# Fitting a helical minibinder to a DUF397 domain

The site on this DUF397 domain-containing protein posed a problem of mixed chemistry. Hydrophobic side chains from its strands and helices lay among charged residues and loops with exposed backbone, so a binder had to cover a greasy surface while accommodating polar neighbours.

Target sequence: MKHAVNSDKDLGTEGWHKPWSGTNGGNCVQAKKLDRGRVALRQSADPGGAALIFTLPEIAEFIAGIKDGKADFLIA

Starting minibinder, 93 residues: SRKKIKKALKKVKKALHQTLDKLKKYLPKSVIDKLSKLVDELTDKDKDKALKTADEIMSDAAKISENAPKEAFFYIVLLRIFANRFYNLVRNQ

Backbone model:
Amino acid sequence: MKHAVNSDKDLGTEGWHKPWSGTNGGNCVQAKKLDRGRVALRQSADPGGAALIFTLPEIAEFIAGIKDGKADFLIA
Amino acid sequence: SRKKIKKALKKVKKALHQTLDKLKKYLPKSVIDKLSKLVDELTDKDKDKALKTADEIMSDAAKISENAPKEAFFYIVLLRIFANRFYNLVRNQ
């Protein structure tokens, strides 16, 4: 499964965390650890919405790319 | 409001096109052309079609990631994130 169309139904309601927002509330990205190092991402304001499922190499490359400025074209 | 959602959808569609431009140097032209056609077909005027098209973009991008060079991974993940955003914005309308 590469993504879930309903994150609560397909992935459950427990184990979702906000790793990038720290202790701040509100709308942010939630992550849930799955088996084999996979990670699910969703929007915290939409727990019934679609979630993406990434392998460990995919999420590692994404984090590294953010640190390298590869997403900076989105801010300009 | 509905105006805010339509503005967000346009921004996400623009981000999808920008991300595809980054992918052009890593992926075959046929792959880029297919994804570009799907992004062009994204609409806020037919909910069922928009959900199906955004879902297809997410699915196709995930398959592409299985055989893509590592240098493309960041932009493929980003493409999936924006397609997912489009999907969820439409679903909530």

The binder's fourth helix made most of the initial contacts, helped by the first and third. All structures and binding outcomes here were computed from models, not measured. Each round applied one or more swaps to the baseline, the best design up to that point.

## Round 1: N84W

Scoring N84W suggested better binding. On the binder's fourth helix, Asn84 had touched target Leu52 and hydrogen-bonded to the Ala50 backbone. Tryptophan kept both contacts and also reached Val29, Leu41 and Arg42. Its broad ring probably covered hydrophobic surface that asparagine was too small to reach. The variant became the baseline.

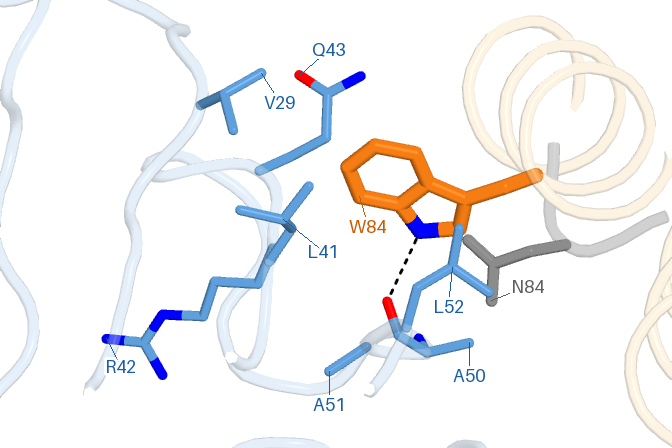
N84W, with the old side chain gray, the new one orange, and target residues including Val29, Leu41 and Leu52 blue. These views use one predicted model apiece and draw its polar contacts as dashes; the text goes by what most predictions agree on, which may be fewer bonds.

## Round 2: F73Y, F74P

F73Y and F74P, when placed in the baseline, left predicted binding about where it was. Binder Tyr73 added target Glu58 to its Glu61 contact. Binder Phe74 had spanned target Phe62, Gly65, Ile66, Lys70 and Ala71, whereas proline touched only Gly65 and Lys70. The contacts did not explain why this loss was tolerated. Neither swap was kept.

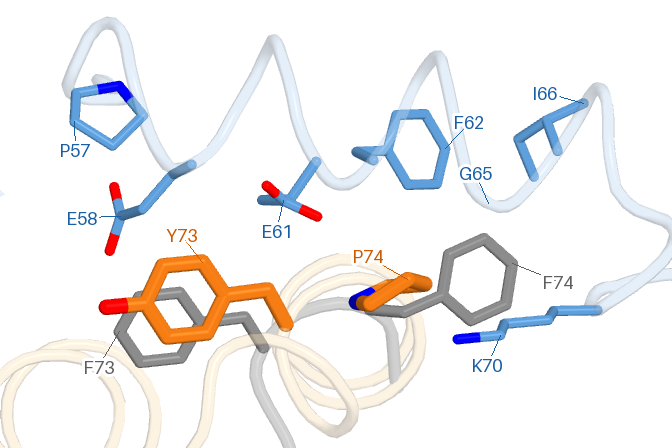
F73Y and F74P beside target Glu58, Glu61, Phe62 and Gly65.

## Round 3: K22T, F73W

For K22T with F73W, the model expected binding to hold roughly steady. Shortening Lys22 in the binder's first helix removed its contact with target Phe73, while binder Trp73 reached target Pro57 as well as Glu61. The changes may have offset each other, and the baseline stood.

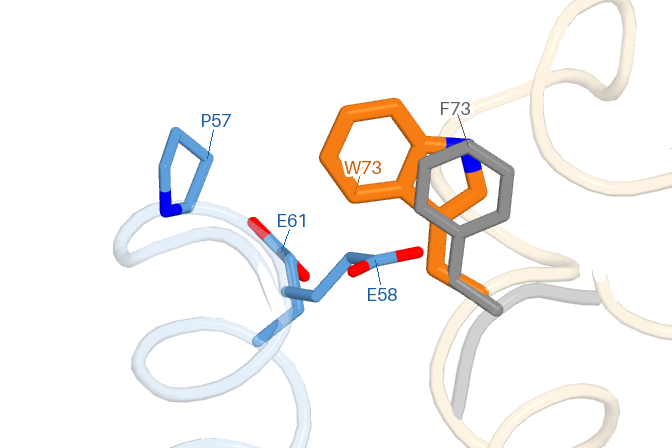
F73W near target Pro57, Glu58 and Glu61.

## Round 4: D55A, L78Y, I81L, R91E

Predicted affinity for the D55A, L78Y, I81L and R91E variant dropped sharply, and no reliable complex emerged. Binder Asp55 had hydrogen-bonded to target His3, Leu78 and Ile81 had both rested against target Phe62, and Arg91 had paired with target Asp46. Charge reversal or disturbed hydrophobic packing could have been responsible. All four swaps were discarded.

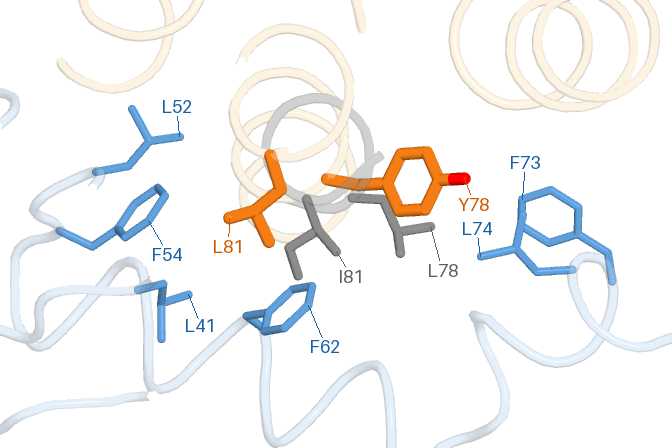
L78Y and I81L among target Phe54, Phe62, Phe73 and Leu74.

## Round 5: F74V, Y75W, Y87Q, N92D

Scoring F74V, Y75W, Y87Q and N92D together suggested poorer binding. Binder Val74 retained only target Phe62 and Gly65, while Trp75 matched tyrosine's contacts. Gln87 lost tyrosine's hold on the target's Gly49–Ala50 loop, and Asp92 made no lasting contact. Weakening both ends of the fourth helix may have been the cost, and the set was dropped.

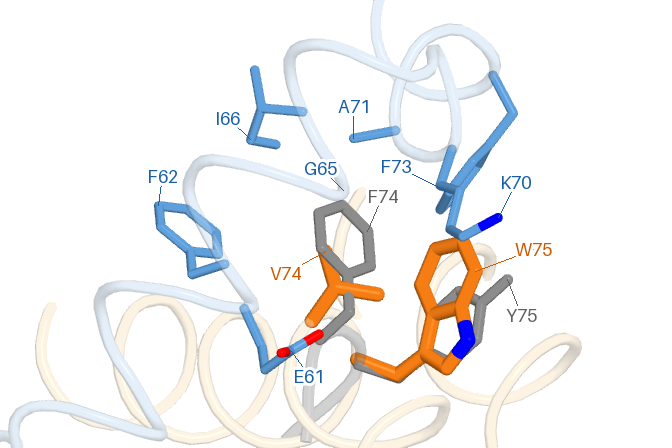
F74V and Y75W facing target Phe62, Gly65, Lys70 and Phe73.

## Round 6: D55S, F73H, F74L, N92Y

Placing D55S, F73H, F74L and N92Y in the baseline shifted predicted binding unfavorably. Binder Ser55 lost the hydrogen bond to target His3, and Leu74 fell short of target Ile66 and Ala71. Binder His73 still met target Glu61, and Tyr92 gained a hydrogen bond to target Asp46, apparently too little compensation. The baseline remained.

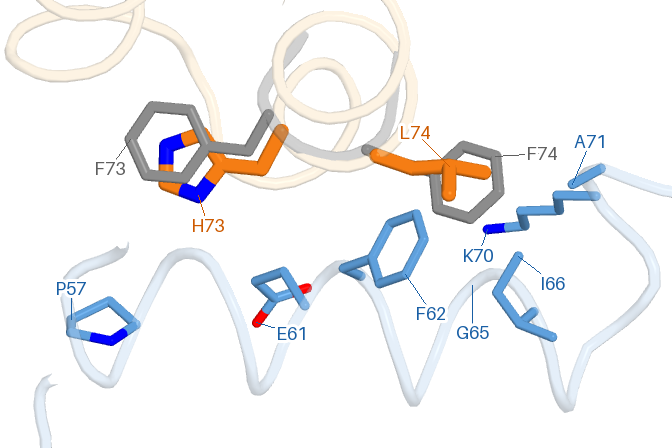
F73H and F74L alongside target Glu61, Phe62, Ile66 and Ala71.

## Round 7: F74D, R80K, R91Y, N92Q

For F74D, R80K, R91Y and N92Q, the model expected binding to fall steeply and could not place the binder with confidence. The swaps put a charge where binder Phe74 had covered a largely nonpolar patch, and replaced arginines that had paired with target Glu58 and Asp46. Their effects could not be separated, and none was retained.

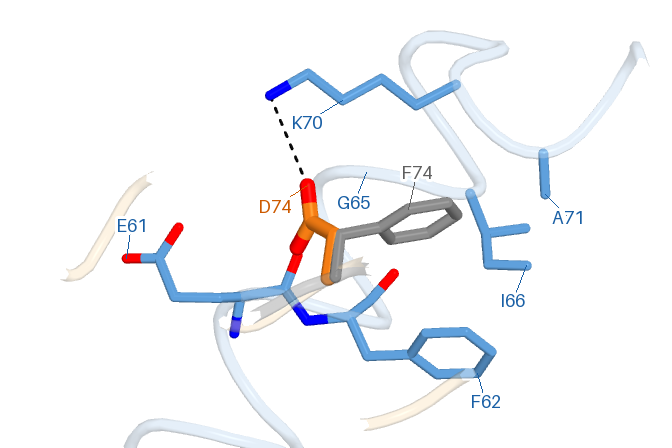
F74D with target Phe62, Gly65, Ile66 and Ala71.

## Round 8: I5V, R80Q

Predicted affinity for the I5V and R80Q variant went up. Binder position 5 made no sustained target contact in either form. Binder Arg80 had formed a salt bridge with target Glu58 and hydrogen bonds to the Lys2 and Ile53 backbones. Glutamine gave these up and lay against target Leu52 and Phe54. A neutral residue perhaps cost less to bury there. Both swaps entered the baseline.

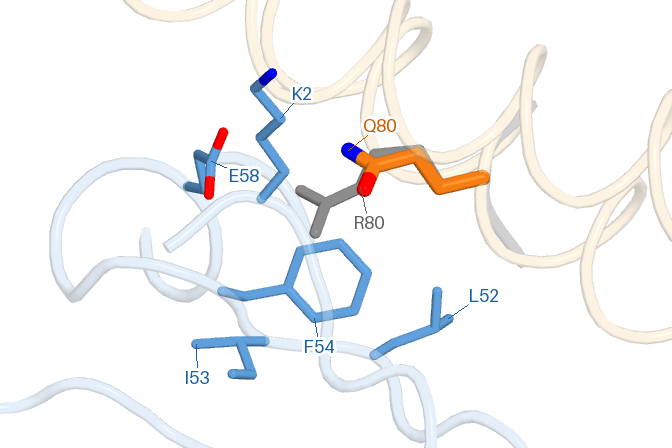
R80Q near target Leu52, Ile53, Phe54 and Glu58.

## Round 9: F74P, W84N, R85M, Q93N

Scoring F74P, W84N, R85M and Q93N suggested much poorer binding. Binder Asn84 surrendered target Val29, Leu41 and Arg42, and Pro74 touched only target Glu61 and Phe62. Binder positions 85 and 93 had no stable contacts before or after. Undoing the gain of round 1 probably contributed, perhaps compounded by proline. The variant was set aside.

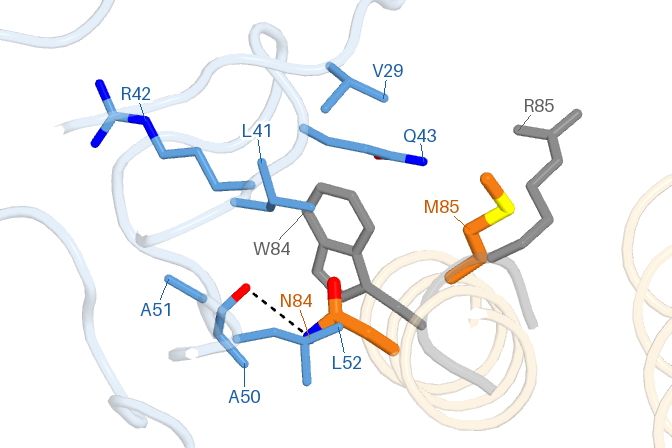
W84N and R85M with target Val29, Leu41, Arg42 and Leu52.

## Round 10: L78E

L78E, when placed in the baseline, shifted predicted binding strongly downward. Binder Leu78 had nestled among target Phe62, Phe73 and Leu74, but glutamate kept only Phe73. A carboxylate there would shed water without gaining a charged partner, which likely explained the penalty. Leucine stayed.

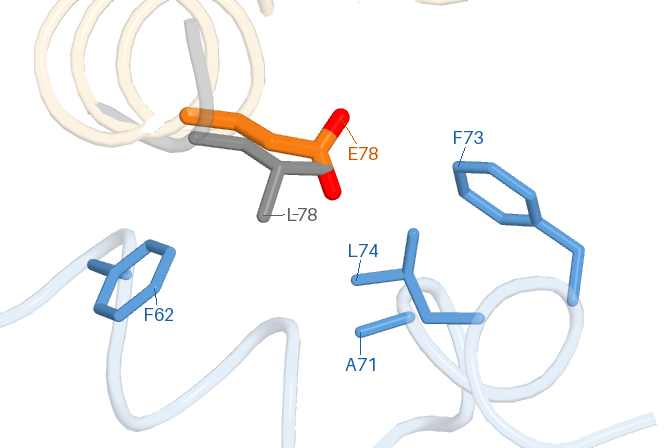
L78E amid target Phe62, Phe73 and Leu74.

## Round 11: T19Q, F74E, V77Q, W84Y

For T19Q, F74E, V77Q and W84Y, the model expected a large fall in binding and found no dependable arrangement. Binder Thr19 had only grazed the target, but Phe74, Val77 and Trp84 had all covered hydrophobic surface, with Val77 against target Phe54 and Phe62. Making two of these polar and shrinking the third plausibly undermined the interface. The baseline was unchanged.

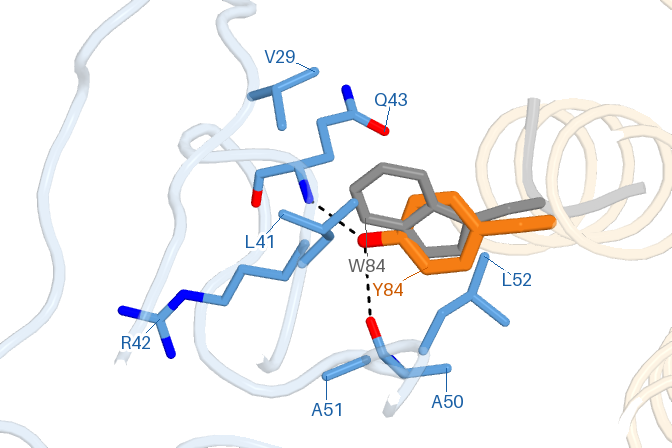
W84Y beside target Val29, Leu41 and Leu52.

## Round 12: S59E, K70L

Predicted affinity for the S59E and K70L variant stayed about the same. On the binder's third helix, Glu59 leaned against target His3, which serine had only brushed. Binder Leu70 gave up lysine's salt bridge with target Glu61. Gain and loss may have balanced, and the pair was not adopted.

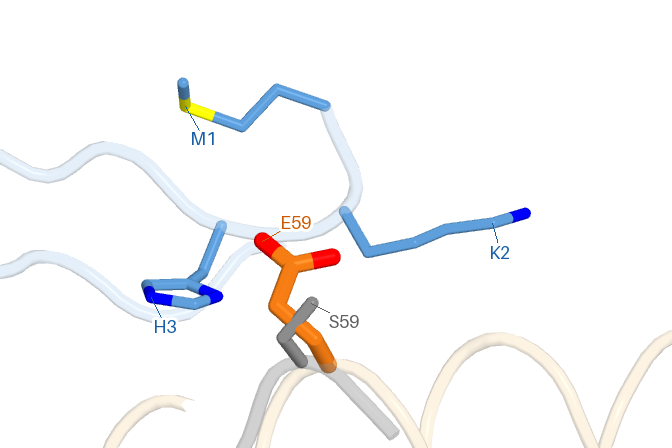
S59E next to target Met1, Lys2 and His3.

## Round 13: T19I, D55Y, F73Y, F82Y

Scoring T19I, D55Y, F73Y and F82Y suggested better binding. Binder Asp55 had contacted only target His3. Tyrosine hydrogen-bonded to that residue's backbone and spread across His3, Ala4, Val5 and Ala50. Binder Ile19 settled against target Phe73, while Tyr73 and Tyr82 kept their predecessors' contacts. Added nonpolar coverage was a plausible cause, though no swap was tested alone. All four were carried forward.

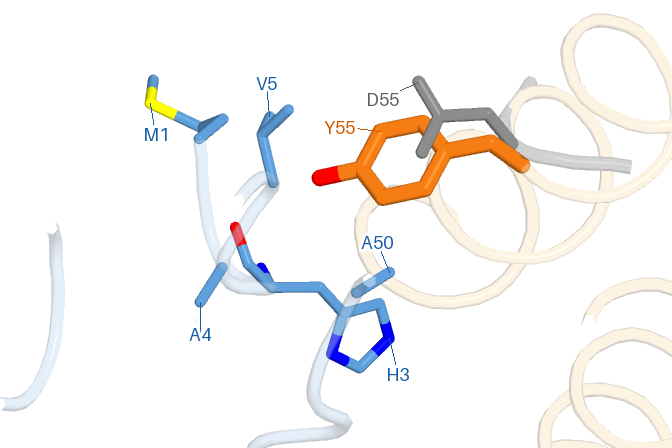
D55Y with target His3, Ala4, Val5 and Ala50.

## Round 14: Q80R

Q80R, when placed in the baseline, shifted predicted binding unfavorably. Arginine recovered its bonds to target Glu58, Lys2 and Ile53 but lost glutamine's hydrogen bond to His3. Nearby, binder Tyr55 let go of target Val5, and Met58 of target Leu52. This single swap supported glutamine as the source of the gain in round 8, possibly because the bulkier arginine disturbed neighbouring packing. Gln80 was retained.

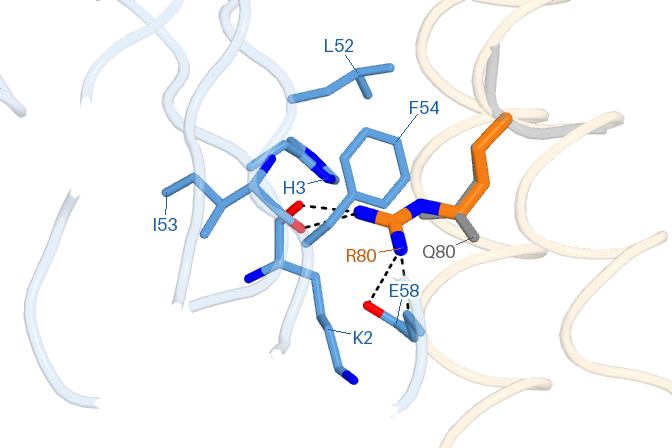
Q80R among target Lys2, His3, Phe54 and Glu58.

## Round 15: E41S, T53I, Y55D, W84V

For E41S, T53I, Y55D and W84V, the model expected binding to fall markedly. Binder positions 41 and 53 made no regular target contact either way. Binder Asp55 kept only a hydrogen bond to target His3, and Val84 only a contact with target Leu52. Removing two broad aromatic surfaces probably accounted for the decline, and the baseline stood.

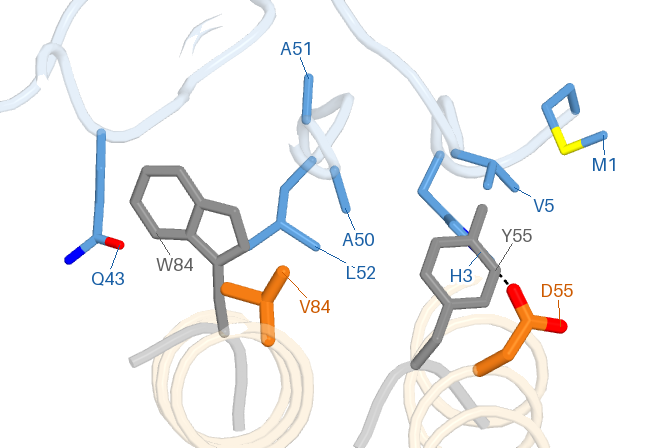
Y55D and W84V near target His3, Val5, Ala50 and Leu52.

## Round 16: S59E, K63E, E66D, K70L

Predicted affinity for the S59E, K63E, E66D and K70L variant went up. Binder Glu59 now lay along target Met1, Lys2 and His3, hydrogen-bonding to the backbone of the last two. Binder positions 63 and 66 had been unengaged, but Glu63 touched target Lys2 and Asp66 formed a salt bridge with it. Binder Leu70 still met target Glu61.

A more acidic third helix probably suited the target's positively charged N-terminus. S59E and K70L had made little difference in round 12, but the baseline had since changed, so the other two swaps could not take sole credit. All four were kept.

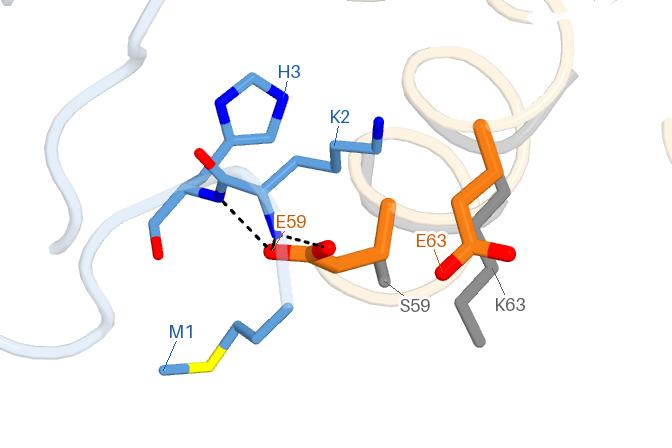
S59E and K63E beside target Met1, Lys2 and His3.

## The resulting design

Round 16 gave the best design overall, with a confidently modelled interface and predicted binding far better than at the start. It combined the swaps from rounds 1, 8, 13 and 16.

Final sequence: SRKKVKKALKKVKKALHQILDKLKKYLPKSVIDKLSKLVDELTDKDKDKALKTAYEIMEDAAEISDNAPLEAYFYIVLLQIYAWRFYNLVRNQ

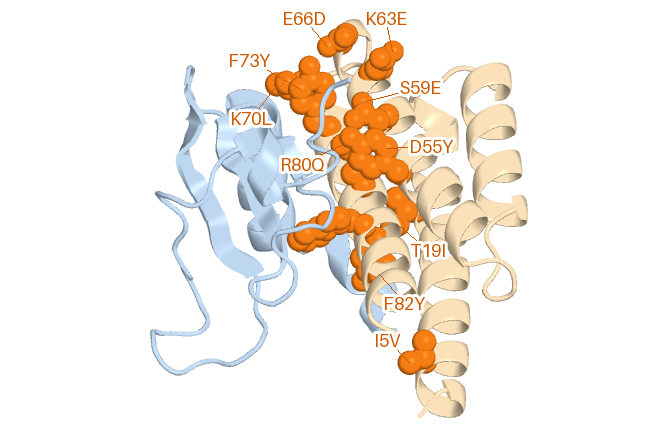
The final complex, with the target pale blue, the binder pale orange, and side chains that differ from the start as orange spheres.

## What this target wants from a binder

The predictions favored a hydrophobic face on the binder's fourth helix. Single swaps supported tryptophan at 84, reaching target Val29 and Leu41, and leucine at 78, among target Phe62, Phe73 and Leu74. Binder Phe74, Val77 and Ile81 completed that face, although the evidence for them came from contacts and combined swaps. At binder position 80, neutral glutamine was preferred to arginine despite the forfeited salt bridge.

Around this core, grouped swaps favored binder Tyr55 across the target's N-terminal segment and acidic residues at 59, 63 and 66 near target Lys2. Binder Arg91 remained paired with target Asp46, while binder position 73 tolerated several aromatic rings.

The predictions argued against a carboxylate at binder position 78, a small side chain at 84 and, less directly, acidic or polar replacements for Phe74 and Val77.